A binder for the bacterial putative N-acetyltransferase YafP had to fit helices against a strand and the loop that follows it, a surface where exposed backbone, nonpolar side chains and arginines lay close together. All structures and outcomes here were computed, not measured, and real binding may differ.

Target sequence: MAGVELRAYTDDDAAATLGVFQRAIRETASRDYTPEQIAVWAPEEVDTERWAARRAGAGTVVAVVDDAVAGFTDLGEDGYIDMMFVDSTHARRGIATALLDHVVSTAVGRGLTELTVHASLTAKPFFAKHQFTVEAQQFPVRGGVRMTNFRMRRVLGAQR

Starting minibinder, 63 residues: MSKFTPEEKEELEEAFNEIAREVMAEVWRFFRENEPDEEKADKAYEELYEAFTEDFERFVYNN

Folding the sequences together gives this model.
């Protein structure tokens, strides 16, 4: 984990987080999804103001490596993780684990008893390795295209 | 010409996806409890989920 630092998102991170999102989907998730699914999930044209507002409103945390944003995630008040993405150029450096460890620590500190996520086909093995279990396979519609993800849940131990 | 704006389509999709998730989570449990062949269960579940969503997709997107 050397060289991975976590910090709060600021408005200056909007472009970098969008780039991480798009690259992670187009370059890594494309192994598990059709081109049509990738196109609706990470479209070429994005309302950047809407993107920035959503990231700021989600309490986003960024992972920084060598002064570059290499990943980001969030945590809702109810324990829902909406997004977790790692830049394809920084894969296998433990960034996803660092982000999840931070989310777990934050959730425990808030007194939450569980975390939930709707994990992609691509992300499912990562969450399964980190104590999440599948509660259901799901096929949400996005942009008129049927996607595949998994509702997964991790029970949080309250022991210190 | 679409009956719905892009924003309205997004809102309808979000509402539909919420409802479908809750309904189909119970169906998922049913198959896991009653069909030991996971491949067969997954196929049947997916077919039922698709049937459940088909008219929604057609209505909203004019497909």

The binder's first helix presented Glu13, Asn17, Arg21 and Trp28 along the target segment from Glu135 to Gly144, while its second helix faced target Phe139 and Arg146. This sequence served as the first working design, the one to be mutated and used for comparison until a variant surpassed it.

The first design, E46P+Y61I, was predicted to bind far more weakly, and no reliable pose emerged. Binder Glu46 had rested on target Phe139, and binder Tyr61 had hydrogen-bonded to the backbone of target Gly144. Proline may have distorted the second helix, and isoleucine lacked the tyrosine hydroxyl, but the two effects could not be separated.

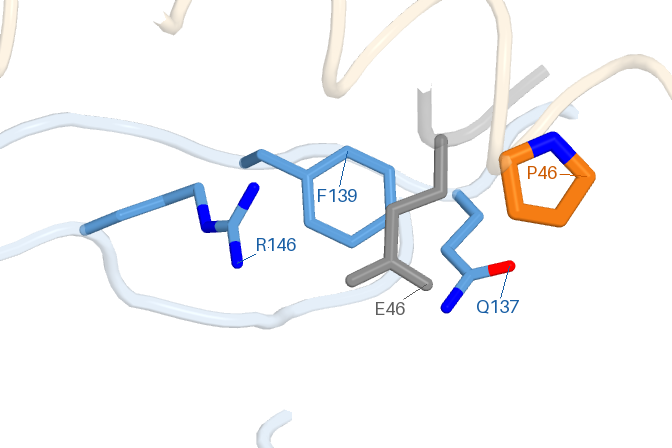
E46P is shown near target Gln137, Phe139 and Arg146, with the old side chain gray, the new one orange and target residues blue. Dashes in these pictures mark polar contacts in a single prediction; the text counts only contacts that most of the models share.

A25R left predicted affinity about level. Ala25, on the first helix, had only grazed target Ala136, whereas arginine reached target Arg151. The added packing may have been offset by repulsion between the positive charges.

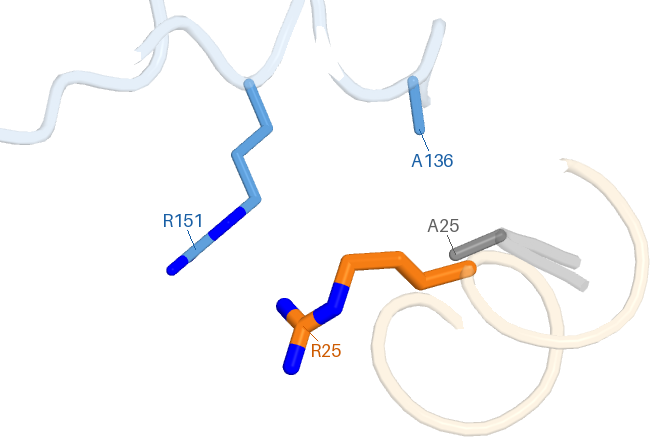
A25R is shown with target Ala136 and Arg151.

Under F31L+E46K, modelled binding was preserved. Binder position 31 made no lasting target contact with either side chain, and Lys46 lay against target Phe139 as glutamate had. That contact appeared to tolerate either charge.

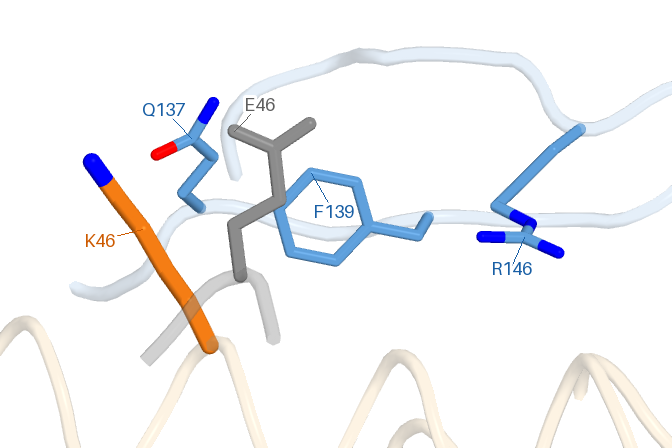
E46K is shown with target Gln137, Phe139 and Arg146.

E10Q+E50Y probably made little difference to binding, according to the prediction. Binder Glu10 and Glu50 gave up their salt bridges to target Arg50 and Arg146, respectively, while the new Tyr50 leaned on target Phe139 and Arg146. Either the bridges contributed little or aromatic packing compensated.

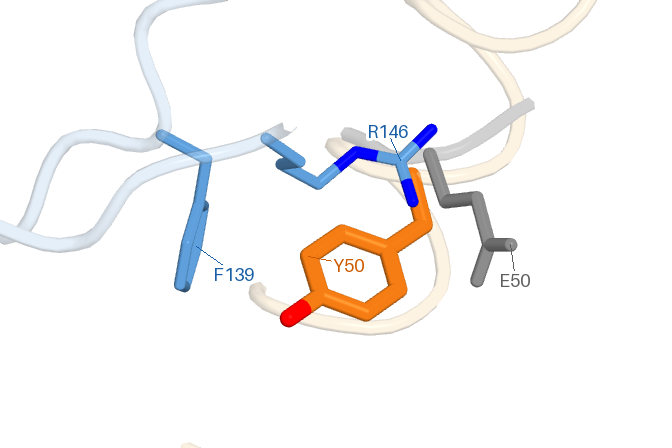
E50Y is shown with target Phe139 and Arg146.

The computed outcome for Y49G, relative to the working design, was a loss. From the second helix, Tyr49 had covered target Gln138 and Phe139 and hydrogen-bonded to the latter's backbone. Glycine scarcely reached Phe139, and a new contact between binder Trp28 and target Val134 evidently did not make up the difference.

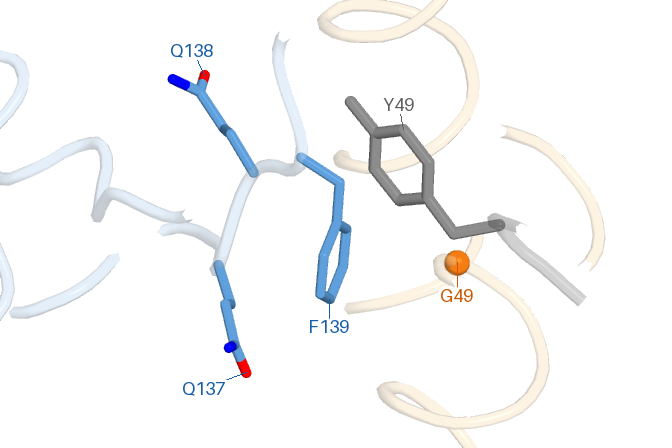
Y49G is shown with target Gln137, Gln138 and Phe139.

All told, the R21T+A25E variant was expected to bind more weakly. Binder Arg21 had lain across target His118 and Gln138, where threonine offered only a hydrogen bond to Gln138. Binder Glu25 formed a salt bridge with target Arg151 but also approached target Glu135. Lost packing, repulsion between the acids, or both may have outweighed the new bonds.

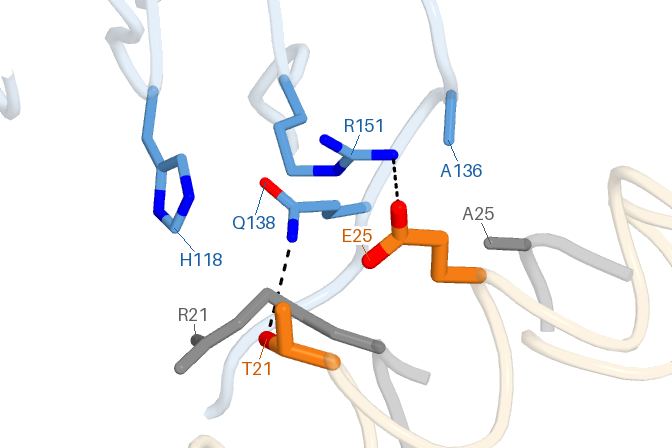
R21T+A25E is shown with target His118, Ala136, Gln138 and Arg151.

N17I brought a large loss of predicted affinity, with no dependable placement on the target. Binder Asn17 had touched target Pro140 and hydrogen-bonded to the backbone of Val141. Isoleucine's side chain could not supply that bond, and may have left a polar backbone group covered but unpaired.

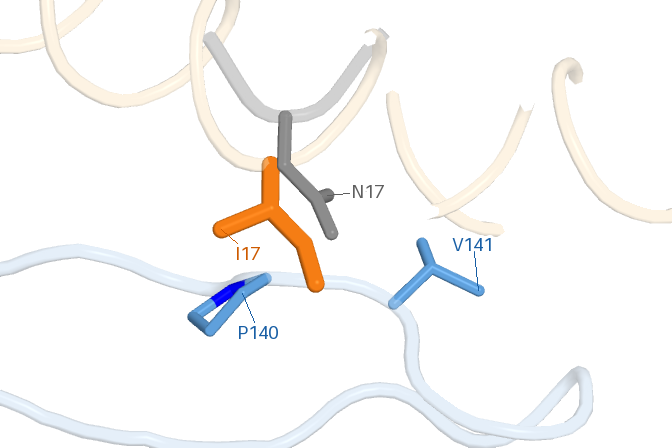
N17I is laid onto the earlier design's pose, beside target Pro140 and Val141.

Under Y49E, modelled binding was severely impaired, and the pose became uncertain. Glutamate replaced the ring that had met target Gln138 and Phe139 with a carboxylate, presumably a poor partner for an aromatic surface.

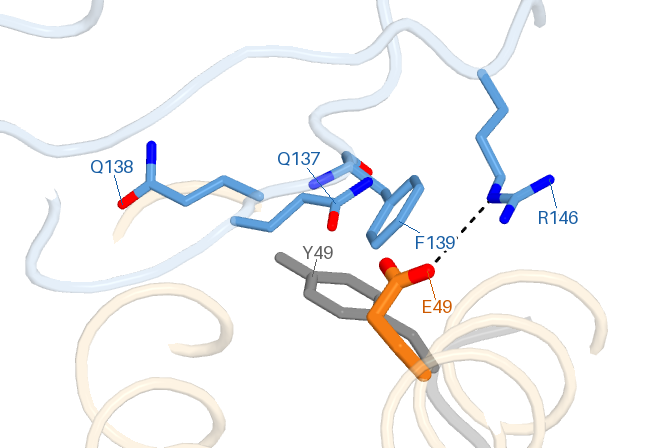
Y49E is shown with target Gln137, Gln138, Phe139 and Arg146.

V23I+Y61K made no clear difference to predicted binding. Binder position 23 stayed out of steady contact. Lys61 lost tyrosine's backbone hydrogen bond but still touched target Gly144 and gained a salt bridge to target Glu36, possibly an even trade.

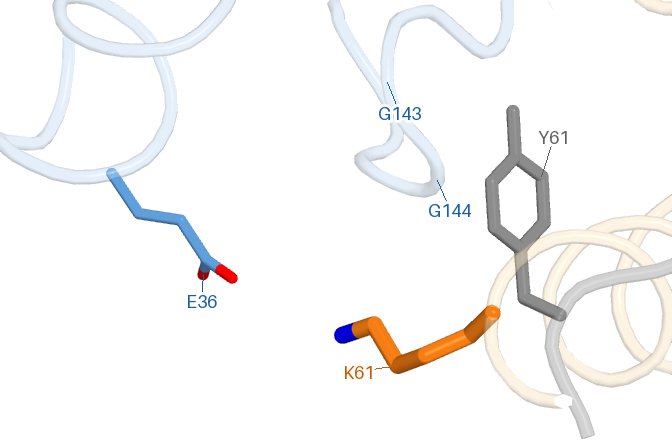
Y61K is shown with target Glu36, Gly143 and Gly144.

For N17F+Y61S, the computed outcome was a large loss, without a trustworthy pose. Both original side chains had hydrogen-bonded to the target loop's backbone, at Val141 and Gly144. The earlier N17I result cast suspicion on position 17, although this pair did not isolate it.

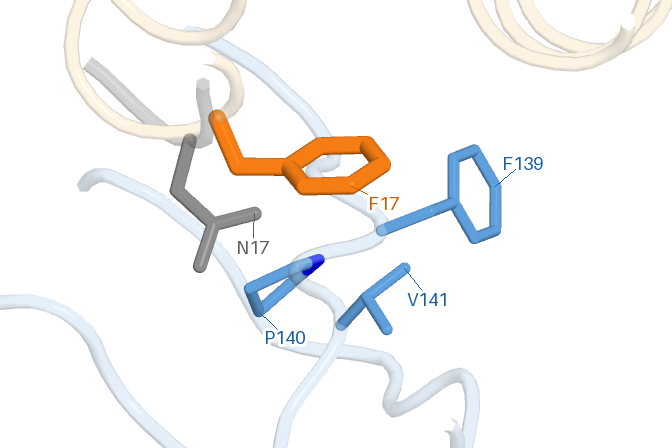
N17F is shown with target Phe139, Pro140 and Val141.

The A25R+E50V variant was predicted to bind more strongly, and it replaced the starting sequence as the working design. Binder Arg25 again met target Arg151, while Val50 kept contact with target Arg146 without the salt bridge. Since A25R alone had been neutral, the gain seemed to require valine, alone or in combination. The contacts did not explain why.

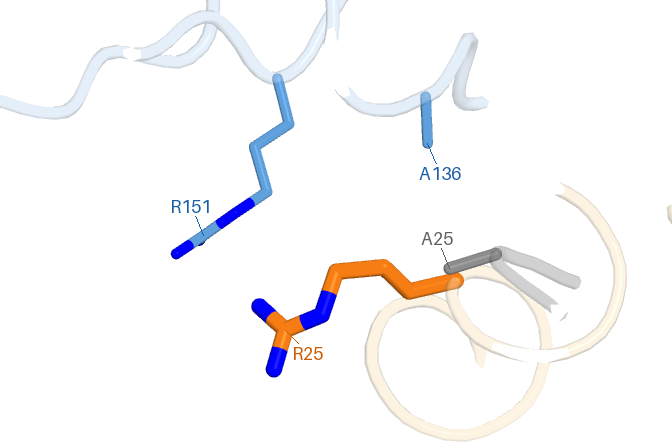
A25R is shown beside target Ala136 and Arg151.

On this new background, Y49N led to a steep fall in predicted affinity and no reliable pose. Asparagine could form hydrogen bonds, but was probably too short to reproduce tyrosine's packing against target Gln138 and Phe139.

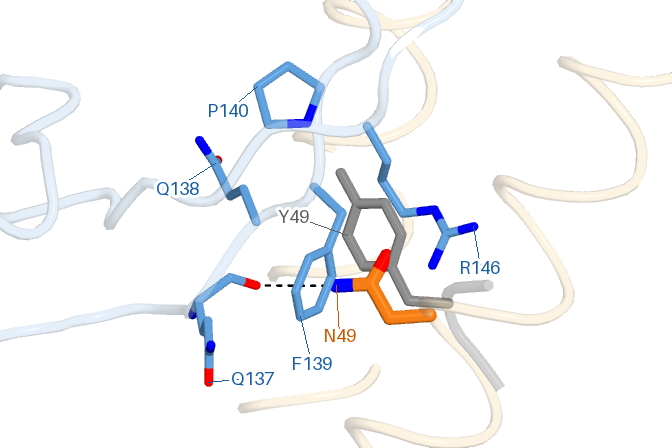
Y49N is shown with target Gln137, Gln138, Phe139, Pro140 and Arg146.

Modelled binding under W28H+Y49S was greatly impaired, and the binder could not be placed with confidence. Its Trp28 had spanned target Glu135, Ala136 and Gln137 and hydrogen-bonded to the Glu135 backbone. Histidine offered a smaller ring, but the removal of Tyr49 might alone have accounted for the loss.

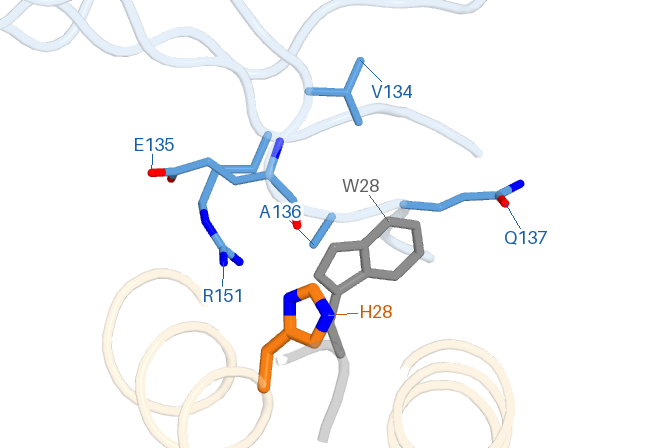
W28H is shown with target Val134, Glu135, Ala136, Gln137 and Arg151.

Y45H+E46K was expected to improve binding, and both mutations entered the working design. Binder Tyr45 had contacted target Gln137 and Phe139 and bonded to the Gln137 backbone. His45 instead hydrogen-bonded to that glutamine's side chain, while Lys46 stayed against Phe139. The backbone of binder Asp42 also bonded to Gln137, and binder Arg25 reached target Ala136. The earlier neutral design containing E46K hinted at a role for histidine, but neither mutation was tested alone.

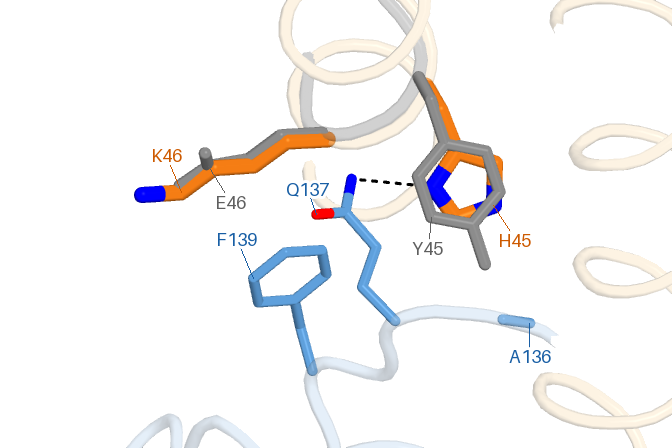
Y45H+E46K is shown with target Ala136, Gln137 and Phe139.

The computed outcome for T53I, against the updated working design, was a gain, and the mutation was kept. Thr53, on the second helix, had hydrogen-bonded to target Arg146, whereas isoleucine nestled among target Phe139, Val141 and Arg146. Binder Asn17 added packing against Val141, and Tyr49 recovered its bond to the Phe139 backbone. The bonds from binder Asp42 and His45 to target Gln137 disappeared, as did the contact of binder Val50 with Arg146. Filling this largely nonpolar patch apparently outweighed those losses.

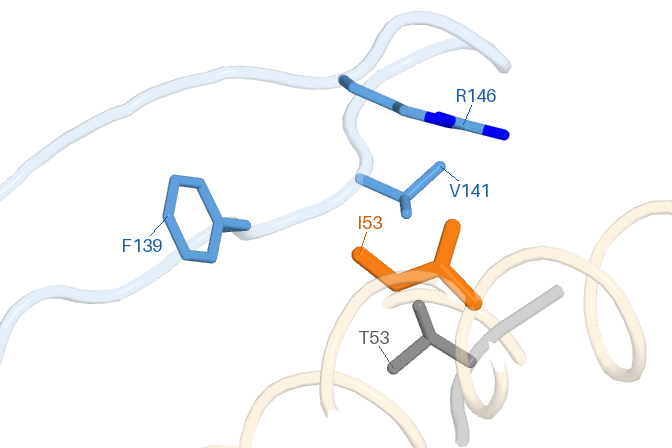
T53I is shown with target Phe139, Val141 and Arg146.

All told, E10D+N17S was predicted to bind far more weakly, leaving no credible pose. Both side chains were shortened, one that had paired with target Arg50 and one that had reached the backbone of target Val141. Because an earlier design had tolerated losing the Arg50 bridge, position 17 was the likelier cause, suggesting that polarity without asparagine's reach was insufficient.

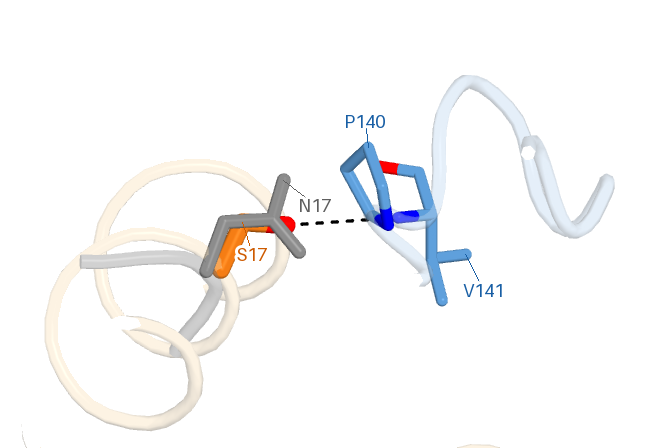
N17S is shown with target Pro140 and Val141.

The best design overall carried A25R+Y45H+E46K+E50V+T53I. It had a confidently modelled interface and was predicted to bind far better than the starting sequence.

Final sequence: MSKFTPEEKEELEEAFNEIAREVMREVWRFFRENEPDEEKADKAHKELYVAFIEDFERFVYNN

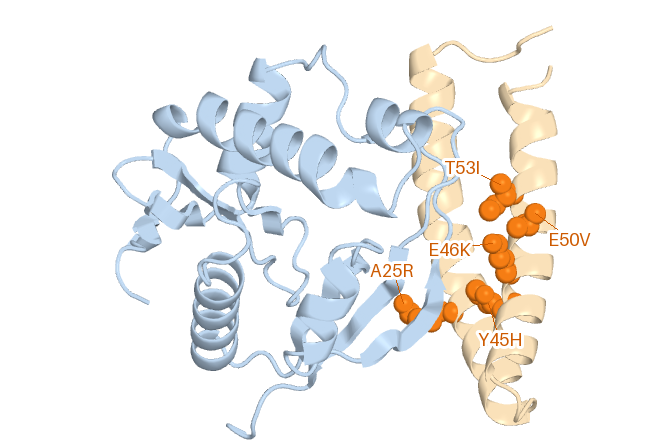
The whole final complex is shown with the target pale blue, the binder pale orange and the side chains that differ from the start as orange spheres.

The predictions favored a binder that paired with the target loop's backbone while covering its nonpolar side chains. The clearest anchors were binder Asn17, bonded to target Val141, and binder Tyr49, which supplied both a ring and a hydrogen bond at target Phe139. Every design that replaced either fared worse. At position 53, nonpolar isoleucine was preferred to threonine. Binder Arg21 and Trp28 lay along the target strand and seemed worth keeping, although each was changed only in a pair, and the bonds from binder Glu13 to target Gly143 and Gly144 went untested.

Elsewhere on the binder, Arg25 with Val50 and His45 with Lys46 were favored as pairs, and position 61 accepted lysine. Charge complementarity was a poor guide, since the salt bridges from positions 10 and 50 could be given up. The predictions argued against small or nonaromatic polar residues at 49 and hydrophobic ones at 17, and more tentatively against serine at 17, a short side chain at 21 and proline within the second helix.